The starting design is a 65-residue minibinder that lays two helices against a helical face of the CRISPR system Cms protein Csm2 from Candidatus Bipolaricaulota. Nothing here is measured: the structures and all effects on binding are computed predictions.

Target: MQRYGQRGQRQTPSLVSDQEIEQIIAGDANKLVEVAERLGQDFAKDGQGVKKLSTSQIRNVFGEVKRLQMKGQFDQQAARELILLKPKLAYQAGRHDETKVPQLAEVLSNAIDRVGSDQRRFEHFVDFFEAILAYHRKHGGK

Starting binder: QMSPALKKLLKDFMKAHEEFMKVEKEYEKAKKEGKGEEVKKKLKKAEKIHDKKFDEYLELFVKEQ

Computed backbone of the complex, before any changes:
């Protein structure tokens, strides 16, 4: 069985630490911007044997996240639906393992783990996801 | 806060998203019944609109940051 690169599992350090993800989801806006720019910039470039991120592969997940946000309240049903995006992220990572999609999927899945059913944490997660996409676009990503 | 233009683009993206998800379900059903061809054309059209509205939203979002 071939690995999904060296970063398909939590076996080696990645572009962002678990501690940084916790800080972001807990509400550290400075950390959010710092990390989102770091990730967005990296995802806009080919590197480490993989192709740059194309956001078309993650567009459906982003749409579902925005749908949950637009409901206005992050209730238990919305929290359940958010958790259920994790297998969808894993599926996208497997289908696009020649790109940086697996790296993004890992970050988002780890961030989802830290939301629980907390409305503020959900809003921080949405801010983070959107900021990553914004910085990716800013640095020439499509 | 979010500008009126950005709010409109978000609503447009969400309409396209709902339509794409609906047509995707229709396609999976039709495919099982051997009648996927006509629904596949509808799916491709919905997908193009979905992608276009996503890009329009993100582009304005970036400009307003």
């Amino acid at each position: 069985m071939q690995r999904y690169g060296q970063r398909g599992q939590r076996q080696t350090p990645s572009l962002v630490s678990d501690q940084e993800i916790e800080q972001i989801i807990a509400g550290d806006a400075n950390k959010l911007v710092e990390v989102a720019e770091r990730l967005g910039q990296d995802f806009a470039k080919d590197g480490q044997g993989v192709k740059k991120l194309s956001t078309s592969q993650i567009r459906n997940v982003f749409g579902e996240v925005k749908r949950l946000q637009m409901k206005g309240q992050f209730d238990q049903q919305a929290a359940r639906e958010l958790i259920l995006l994790k297998p969808k992220l894993a599926y996208q990572a497997g289908r696009h393992d020649e790109t940086k999609v697996p790296q993004l999927a890992e970050v988002l899945s780890n961030a989802i783990d830290r939301v629980g059913s907390d409305q503020r944490r959900f809003e921080h997660f949405v801010d983070f996801f959107e900021a990553i996409l914004a910085y990716h676009r800013k640095h020439g990503g499509k | 806060q979010m500008s009126p233009a950005l709010k409109k683009l978000l609503k447009d993206f969400m309409k396209a998203h709902e339509e794409f998800m609906k047509v995707e379900k229709e396609y999976e059903k039709a495919k099982k019944e051997g009648k996927g061809e006509e629904v596949k054309k509808k799916l491709k059209k919905a997908e193009k609109i979905h992608d276009k509205k996503f890009d329009e939203y993100l582009e304005l979002f970036v400009k307003e940051q």

The binder's first helix sets Leu10, Phe13, Met14, His17 and Phe20 along the target stretch from Asn60 to Met70. On its second helix, Glu47, His50 and Asp51 gather around target Arg59, while Phe54, Tyr57, Leu58, Phe61 and Val62 form a largely nonpolar strip running from target Thr55 and Phe62 across to Ala134 and Arg137. Each step alters the current lead, the best design so far, and is judged against it.

## Step 1: H17W

With H17W, the modelled interface deteriorates sharply. The binder's His17 lies against target Asn60, Gly63 and Glu64, hydrogen-bonding to the glutamate. Tryptophan covers the same patch and reaches Arg67, but bonds to the Asn60 backbone instead. The lost Glu64 bond or the fit of a larger ring in these surroundings may be the cost, though the contacts do not settle it.

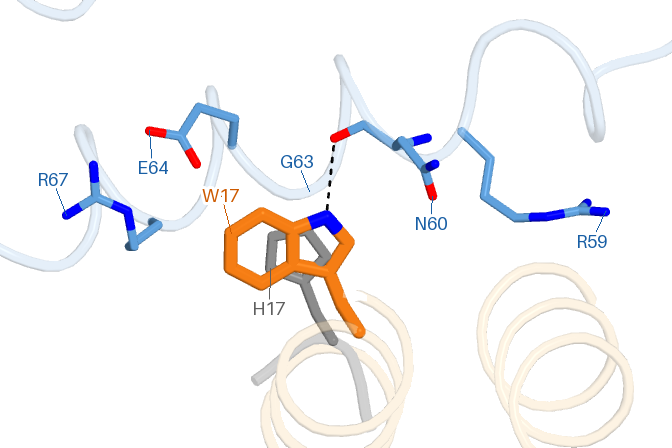
H17W beside target Asn60, Gly63, Glu64 and Arg67, with the old side chain gray, the new one orange and target residues blue. Here and below, any dashes link polar atoms that lie close in one sampled model; only those that persist from model to model count as bonds in the text.

## Step 2: M14P/V62A

The pair M14P/V62A is predicted to weaken binding. Proline at binder position 14 loses methionine's contact with target Arg67, and alanine at 62 keeps target Ala134 but falls short of Arg137. The binder's Leu10 and Phe20 also lose their packing. Proline tends to distort a helix, but both swaps remove surface, so neither can be blamed alone.

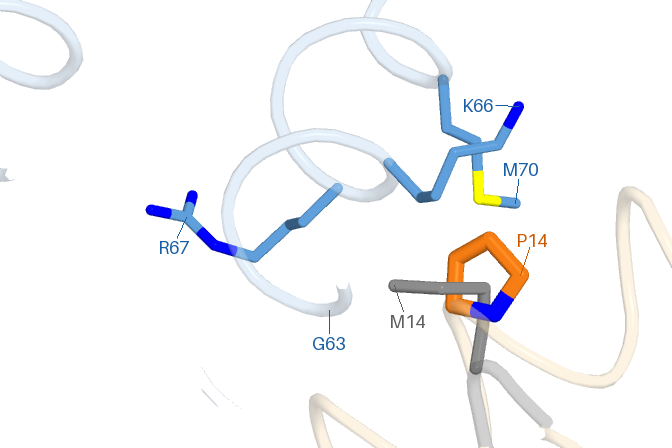
M14P near target Lys66, Arg67 and Met70.

## Step 3: L10K

Computed binding goes down steeply with L10K. The binder's Leu10 rests on target Lys66 and Met70. Lysine preserves that packing and adds a hydrogen bond to target Gln69, but brings a positive charge close to Lys66. Repulsion probably outweighs the new bond.

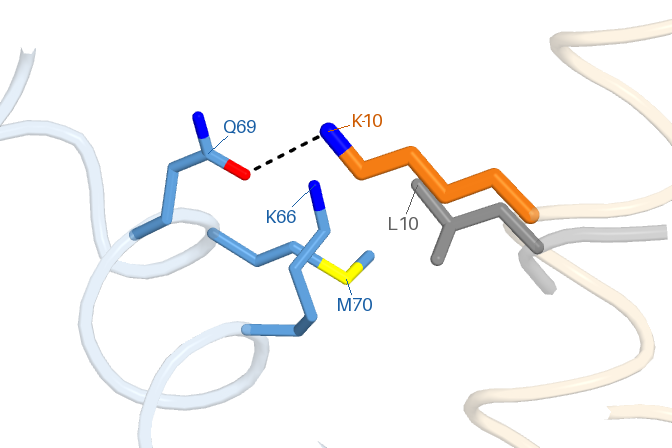
L10K with target Lys66, Gln69 and Met70.

## Step 4: Y57K

Y57K is predicted to weaken binding greatly. The binder's Tyr57 packs against target Phe62 and Glu130 and hydrogen-bonds to the latter. Lysine makes a salt bridge to Glu130, but gives up the ring packing and sits near the like-charged target Lys66. Farther off, binder Glu47 and His50 lose their bonds to target Arg59. An ion pair seems a poor exchange for the ring.

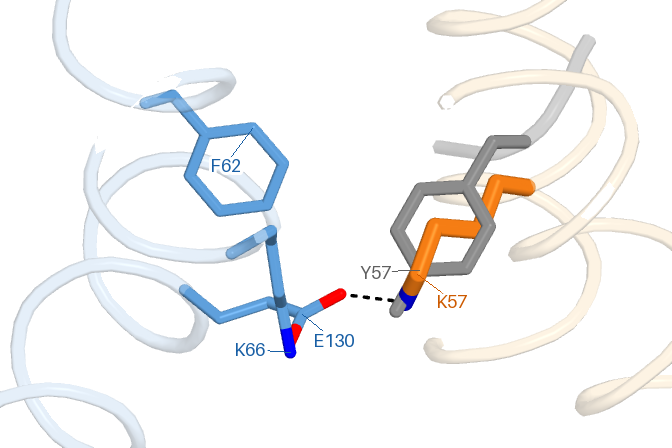
Y57K among target Phe62, Lys66 and Glu130.

## Step 5: F54N

After F54N, the modelled interface deteriorates badly. The binder's Phe54 spans target Thr55, Arg59, Phe62 and Leu133. Asparagine reaches only Arg59, to which it hydrogen-bonds. Binder Leu58 picks up contact with target Phe62 and Ala134, but a small polar group probably leaves this largely nonpolar site underfilled.

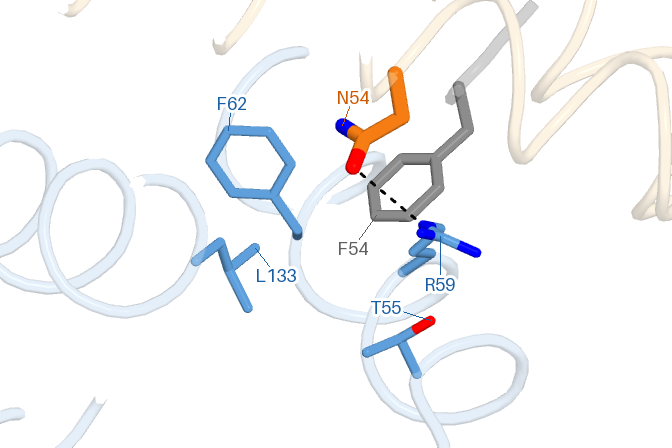
F54N with target Thr55, Arg59, Phe62 and Leu133.

## Step 6: F13L

Computed binding goes down with F13L. The binder's Phe13 lies over target Phe62 and Gly63, whereas leucine only grazes Phe62. Glycine has no side chain and leaves a flat spot on a helix, which a broad ring can presumably cover better than a shorter, branched group.

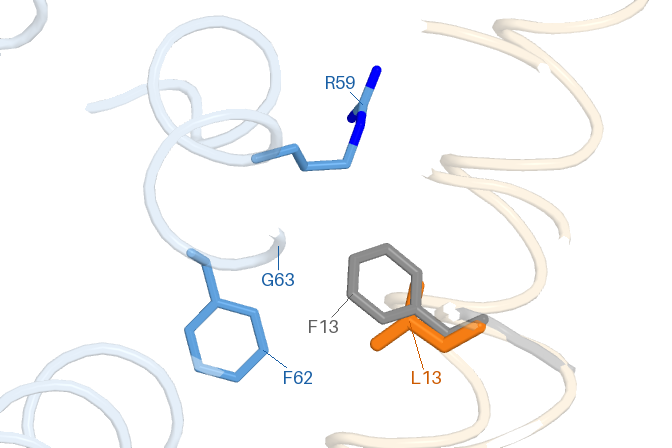
F13L opposite target Arg59, Phe62 and Gly63.

## Step 7: H50W

H50W brings a large drop in computed binding. The binder's His50 touches target Arg59 and Asn60 and hydrogen-bonds to the arginine. Tryptophan retains only the Arg59 packing, while binder Asp51 and Phe54 stop packing against that residue and His17 loses target Asn60. These wider losses suggest that the bulky ring crowds its neighbours.

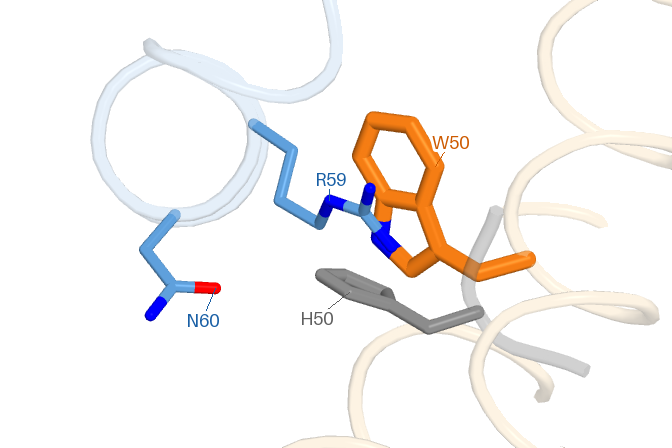
H50W next to target Arg59 and Asn60.

## Step 8: Y57I/L58I

Together, Y57I/L58I are predicted to weaken binding. Isoleucine at binder position 57 makes no lasting contact, forfeiting tyrosine's hold on target Phe62 and Glu130. At 58 it keeps target Leu133 and adds Arg137, with which binder Glu59 now forms a salt bridge. The missing ring is the likelier cause, although the swaps are not separated.

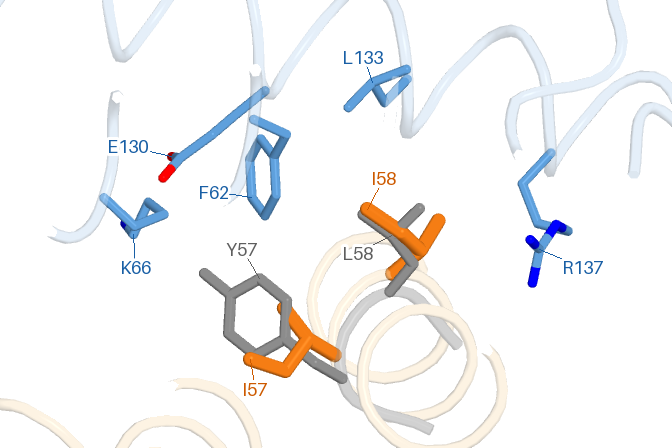
Y57I/L58I with target Phe62, Glu130, Leu133 and Arg137.

## Step 9: H50A

With H50A, the modelled interface improves, and this design becomes the current lead. Alanine still touches target Arg59, though histidine's hydrogen bond and Asn60 contact disappear, as does the salt bridge from binder Glu47. In return, binder Phe13 reaches target Arg59, Leu58 meets target Thr55, and Glu59 pairs with target Arg137. Taken with H50W, this suggests that a small residue here lets the surrounding side chains settle better.

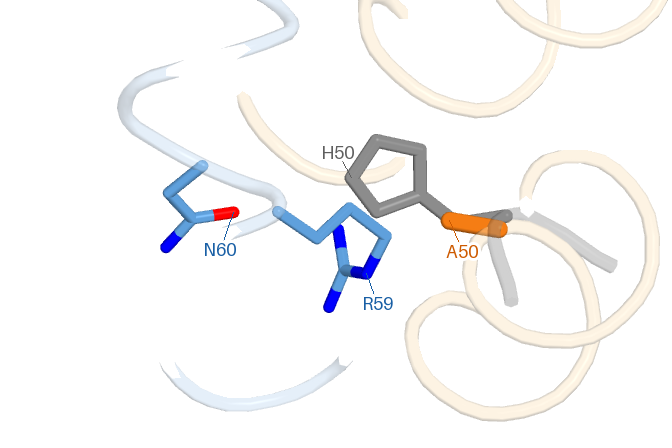
H50A beside target Arg59 and Asn60.

## Step 10: M21H/F54W

Computed binding goes down sharply with M21H/F54W. The binder's Met21 only brushes target Glu64 and Lys88, and histidine makes no stable contact. Tryptophan at 54 keeps phenylalanine's partners, adds target Leu133 and hydrogen-bonds to Thr55, but binder Leu58 loses Thr55 and Phe20 loses target Asn60. The larger ring may displace its neighbours, though a contribution from His21 cannot be excluded.

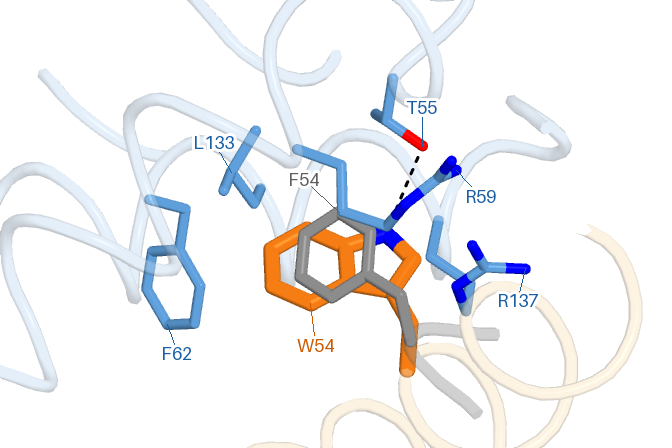
F54W amid target Thr55, Arg59, Phe62 and Leu133.

## Step 11: E47H

E47H leaves computed binding about level, so the current lead stands. The binder's Glu47 has only a glancing contact with target Arg59 at this stage, and histidine makes a hydrogen bond to it. This peripheral position seems to accept either polar side chain.

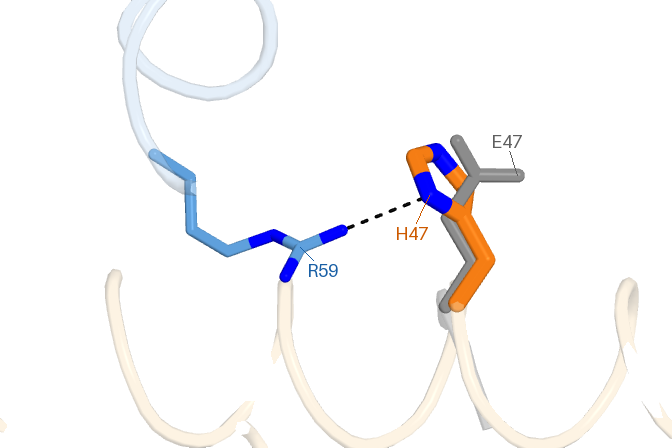
E47H facing target Arg59.

## Step 12: D55E/Y57F

The modelled interface is essentially unchanged by D55E/Y57F, and the pair is not kept. Glutamate at binder position 55 maintains aspartate's salt bridge to target Arg137. Phenylalanine at 57 stays on target Phe62 but lacks the hydroxyl that bonds to Glu130. Set beside the lysine and isoleucine results, this suggests that the ring matters more than its hydrogen bond.

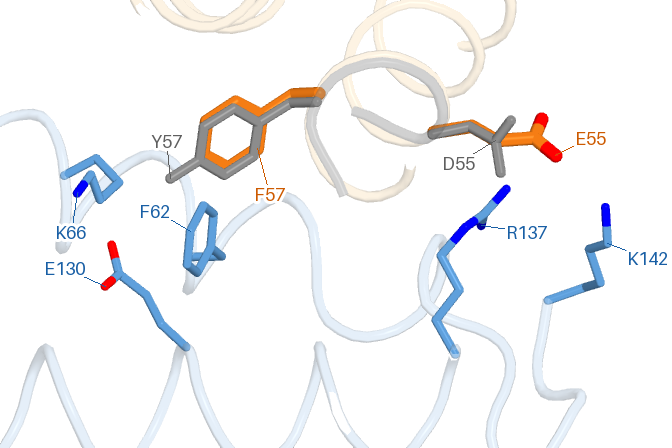
D55E/Y57F with target Phe62, Glu130 and Arg137.

## Step 13: H17W/E59N

H17W/E59N is predicted to strengthen binding, and both swaps join H50A in the current lead. The binder's Trp17 gives up histidine's bond to target Glu64, but spreads over Arg59, Asn60, Gly63 and Glu64 and hydrogen-bonds to Asn60. Binder Asn59 replaces a salt bridge to target Arg137 with a hydrogen bond. Binder Glu47 regains its bridge to target Arg59, and Asp55 adds a backbone hydrogen bond to Arg137.

The same tryptophan fares poorly in step 1, where His50 is present. Alanine at 50 may leave it room to reach target Arg59, but E59N arrives with it, so the gain cannot be assigned to either swap.

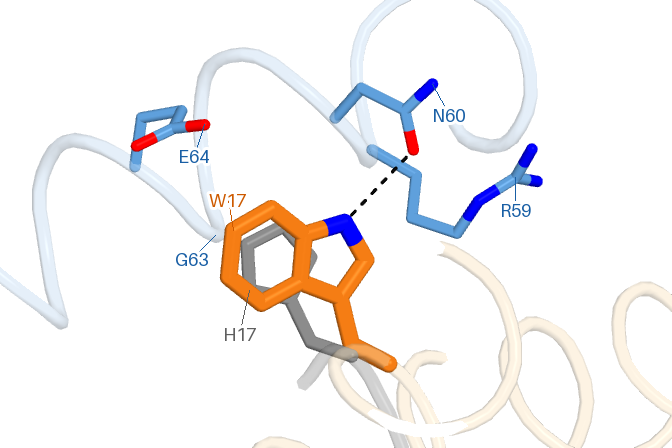
H17W over target Arg59, Asn60, Gly63 and Glu64.

## Step 14: D55M/F61K

Under D55M/F61K, the modelled interface deteriorates markedly. Methionine at binder position 55 abandons aspartate's bonds to target Arg137 and finds no regular partner. Lysine at 61 trades phenylalanine's packing on target Glu130 and Ala134 for salt bridges to Asp127 and Glu130. The whole binder shifts, taking its Phe13 and Met14 off target Gly63. Either swap could be responsible.

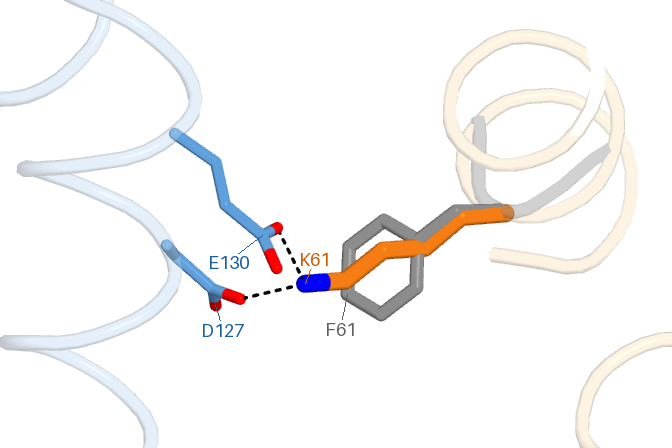
F61K near target Asp127 and Glu130, with the old binder laid onto the new pose.

## Step 15: W17D

W17D is predicted to weaken binding. Aspartate forms salt bridges with target Arg59 and Arg67, but tryptophan's broad cover and its bond to Asn60 are gone. Binder Glu47 also lets go of Arg59, and Met14 leaves target Gly63. In this background, covering the patch appears more valuable than matching its positive charges.

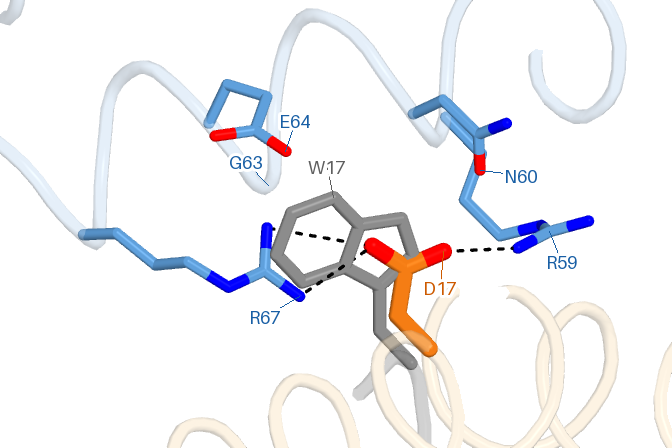
W17D with target Arg59, Asn60, Gly63, Glu64 and Arg67.

## Step 16: D51E

Computed binding goes down a long way with D51E. The binder's Asp51 nestles against target Ser56 and forms a salt bridge to Arg59. Glutamate carries the same charge yet hardly meets Arg59, and binder Trp17 and Glu47 stop packing on that arginine too. The extra methylene probably misplaces the carboxylate and unsettles the cluster.

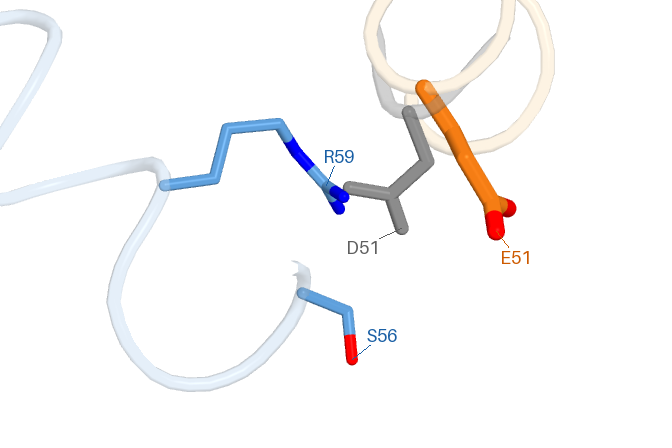
D51E beside target Ser56 and Arg59.

## Step 17: V62Q

V62Q makes no real difference to computed binding and is not carried forward. Glutamine keeps valine's contacts with target Ala134 and Arg137 and extends to Lys138, while binder Asp55 loses its backbone bond to Arg137 and Met14 loses target Gly63. Near the helix end, there seems to be room for a longer, polar residue.

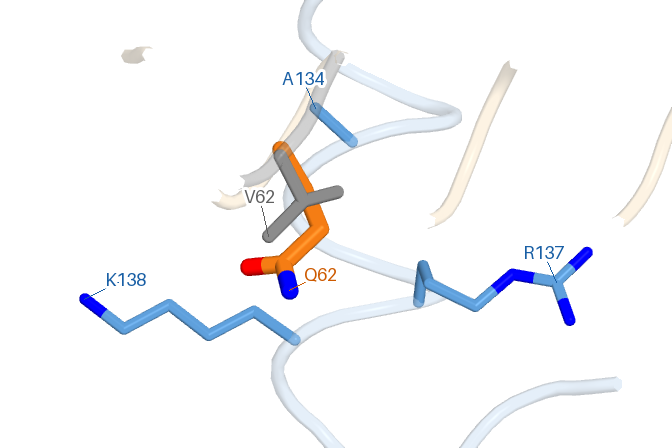
V62Q alongside target Ala134, Arg137 and Lys138.

## Step 18: F13Y/W17G

With F13Y/W17G, the modelled interface deteriorates severely. The binder's Tyr13 retains phenylalanine's packing and adds hydrogen bonds to the backbone of target Arg59 and Gly63. Gly17 loses all of tryptophan's contacts, and binder Glu47 parts from Arg59. Uncovering that patch with a residue that also destabilizes helices is the likelier cause, but tyrosine's own effect remains unknown.

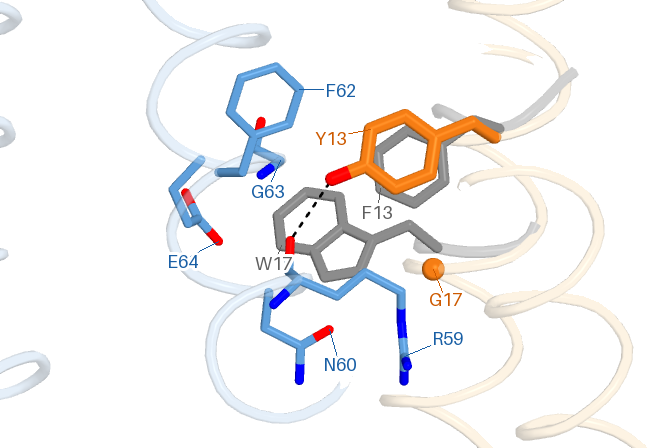
F13Y/W17G with target Arg59, Asn60, Phe62, Gly63 and Glu64.

## The resulting design

The best design comes from step 13 and carries H17W/H50A/E59N. Its interface is confidently modelled, and its predicted binding is much stronger than that of the starting design.

Final binder: QMSPALKKLLKDFMKAWEEFMKVEKEYEKAKKEGKGEEVKKKLKKAEKIADKKFDEYLNLFVKEQ

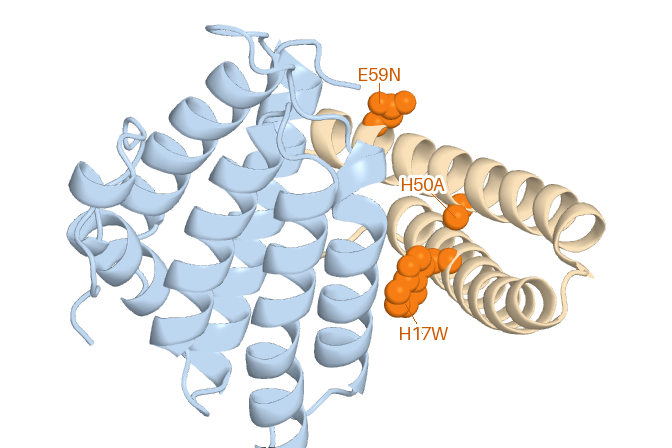
The final complex, with the target pale blue, the binder pale orange and side chains that differ from the start as orange spheres.

## What this target wants

The predictions favor aromatic cover of the target surface from Arg59 to Glu64. On the binder, that means phenylalanine at 13 and 54, tyrosine or phenylalanine at 57, and tryptophan at 17 when accompanied by Ala50 and Asn59. Around target Arg59, size appears to matter as much as chemistry: alanine is preferred at binder position 50, and the short aspartate at 51.

Toward the edges, the predictions support keeping binder Leu10 and Met14 by target Lys66, an acid at 55 for target Arg137, and Phe61 over target Ala134, although the evidence for 14, 55 and 61 comes only from paired swaps. Binder positions 47 and 62 tolerate the polar alternatives tried.

The models argue against positive charge near target Lys66, bulk at binder position 50, proline or glycine within the first helix, and giving up a well-seated ring for a new salt bridge or hydrogen bond.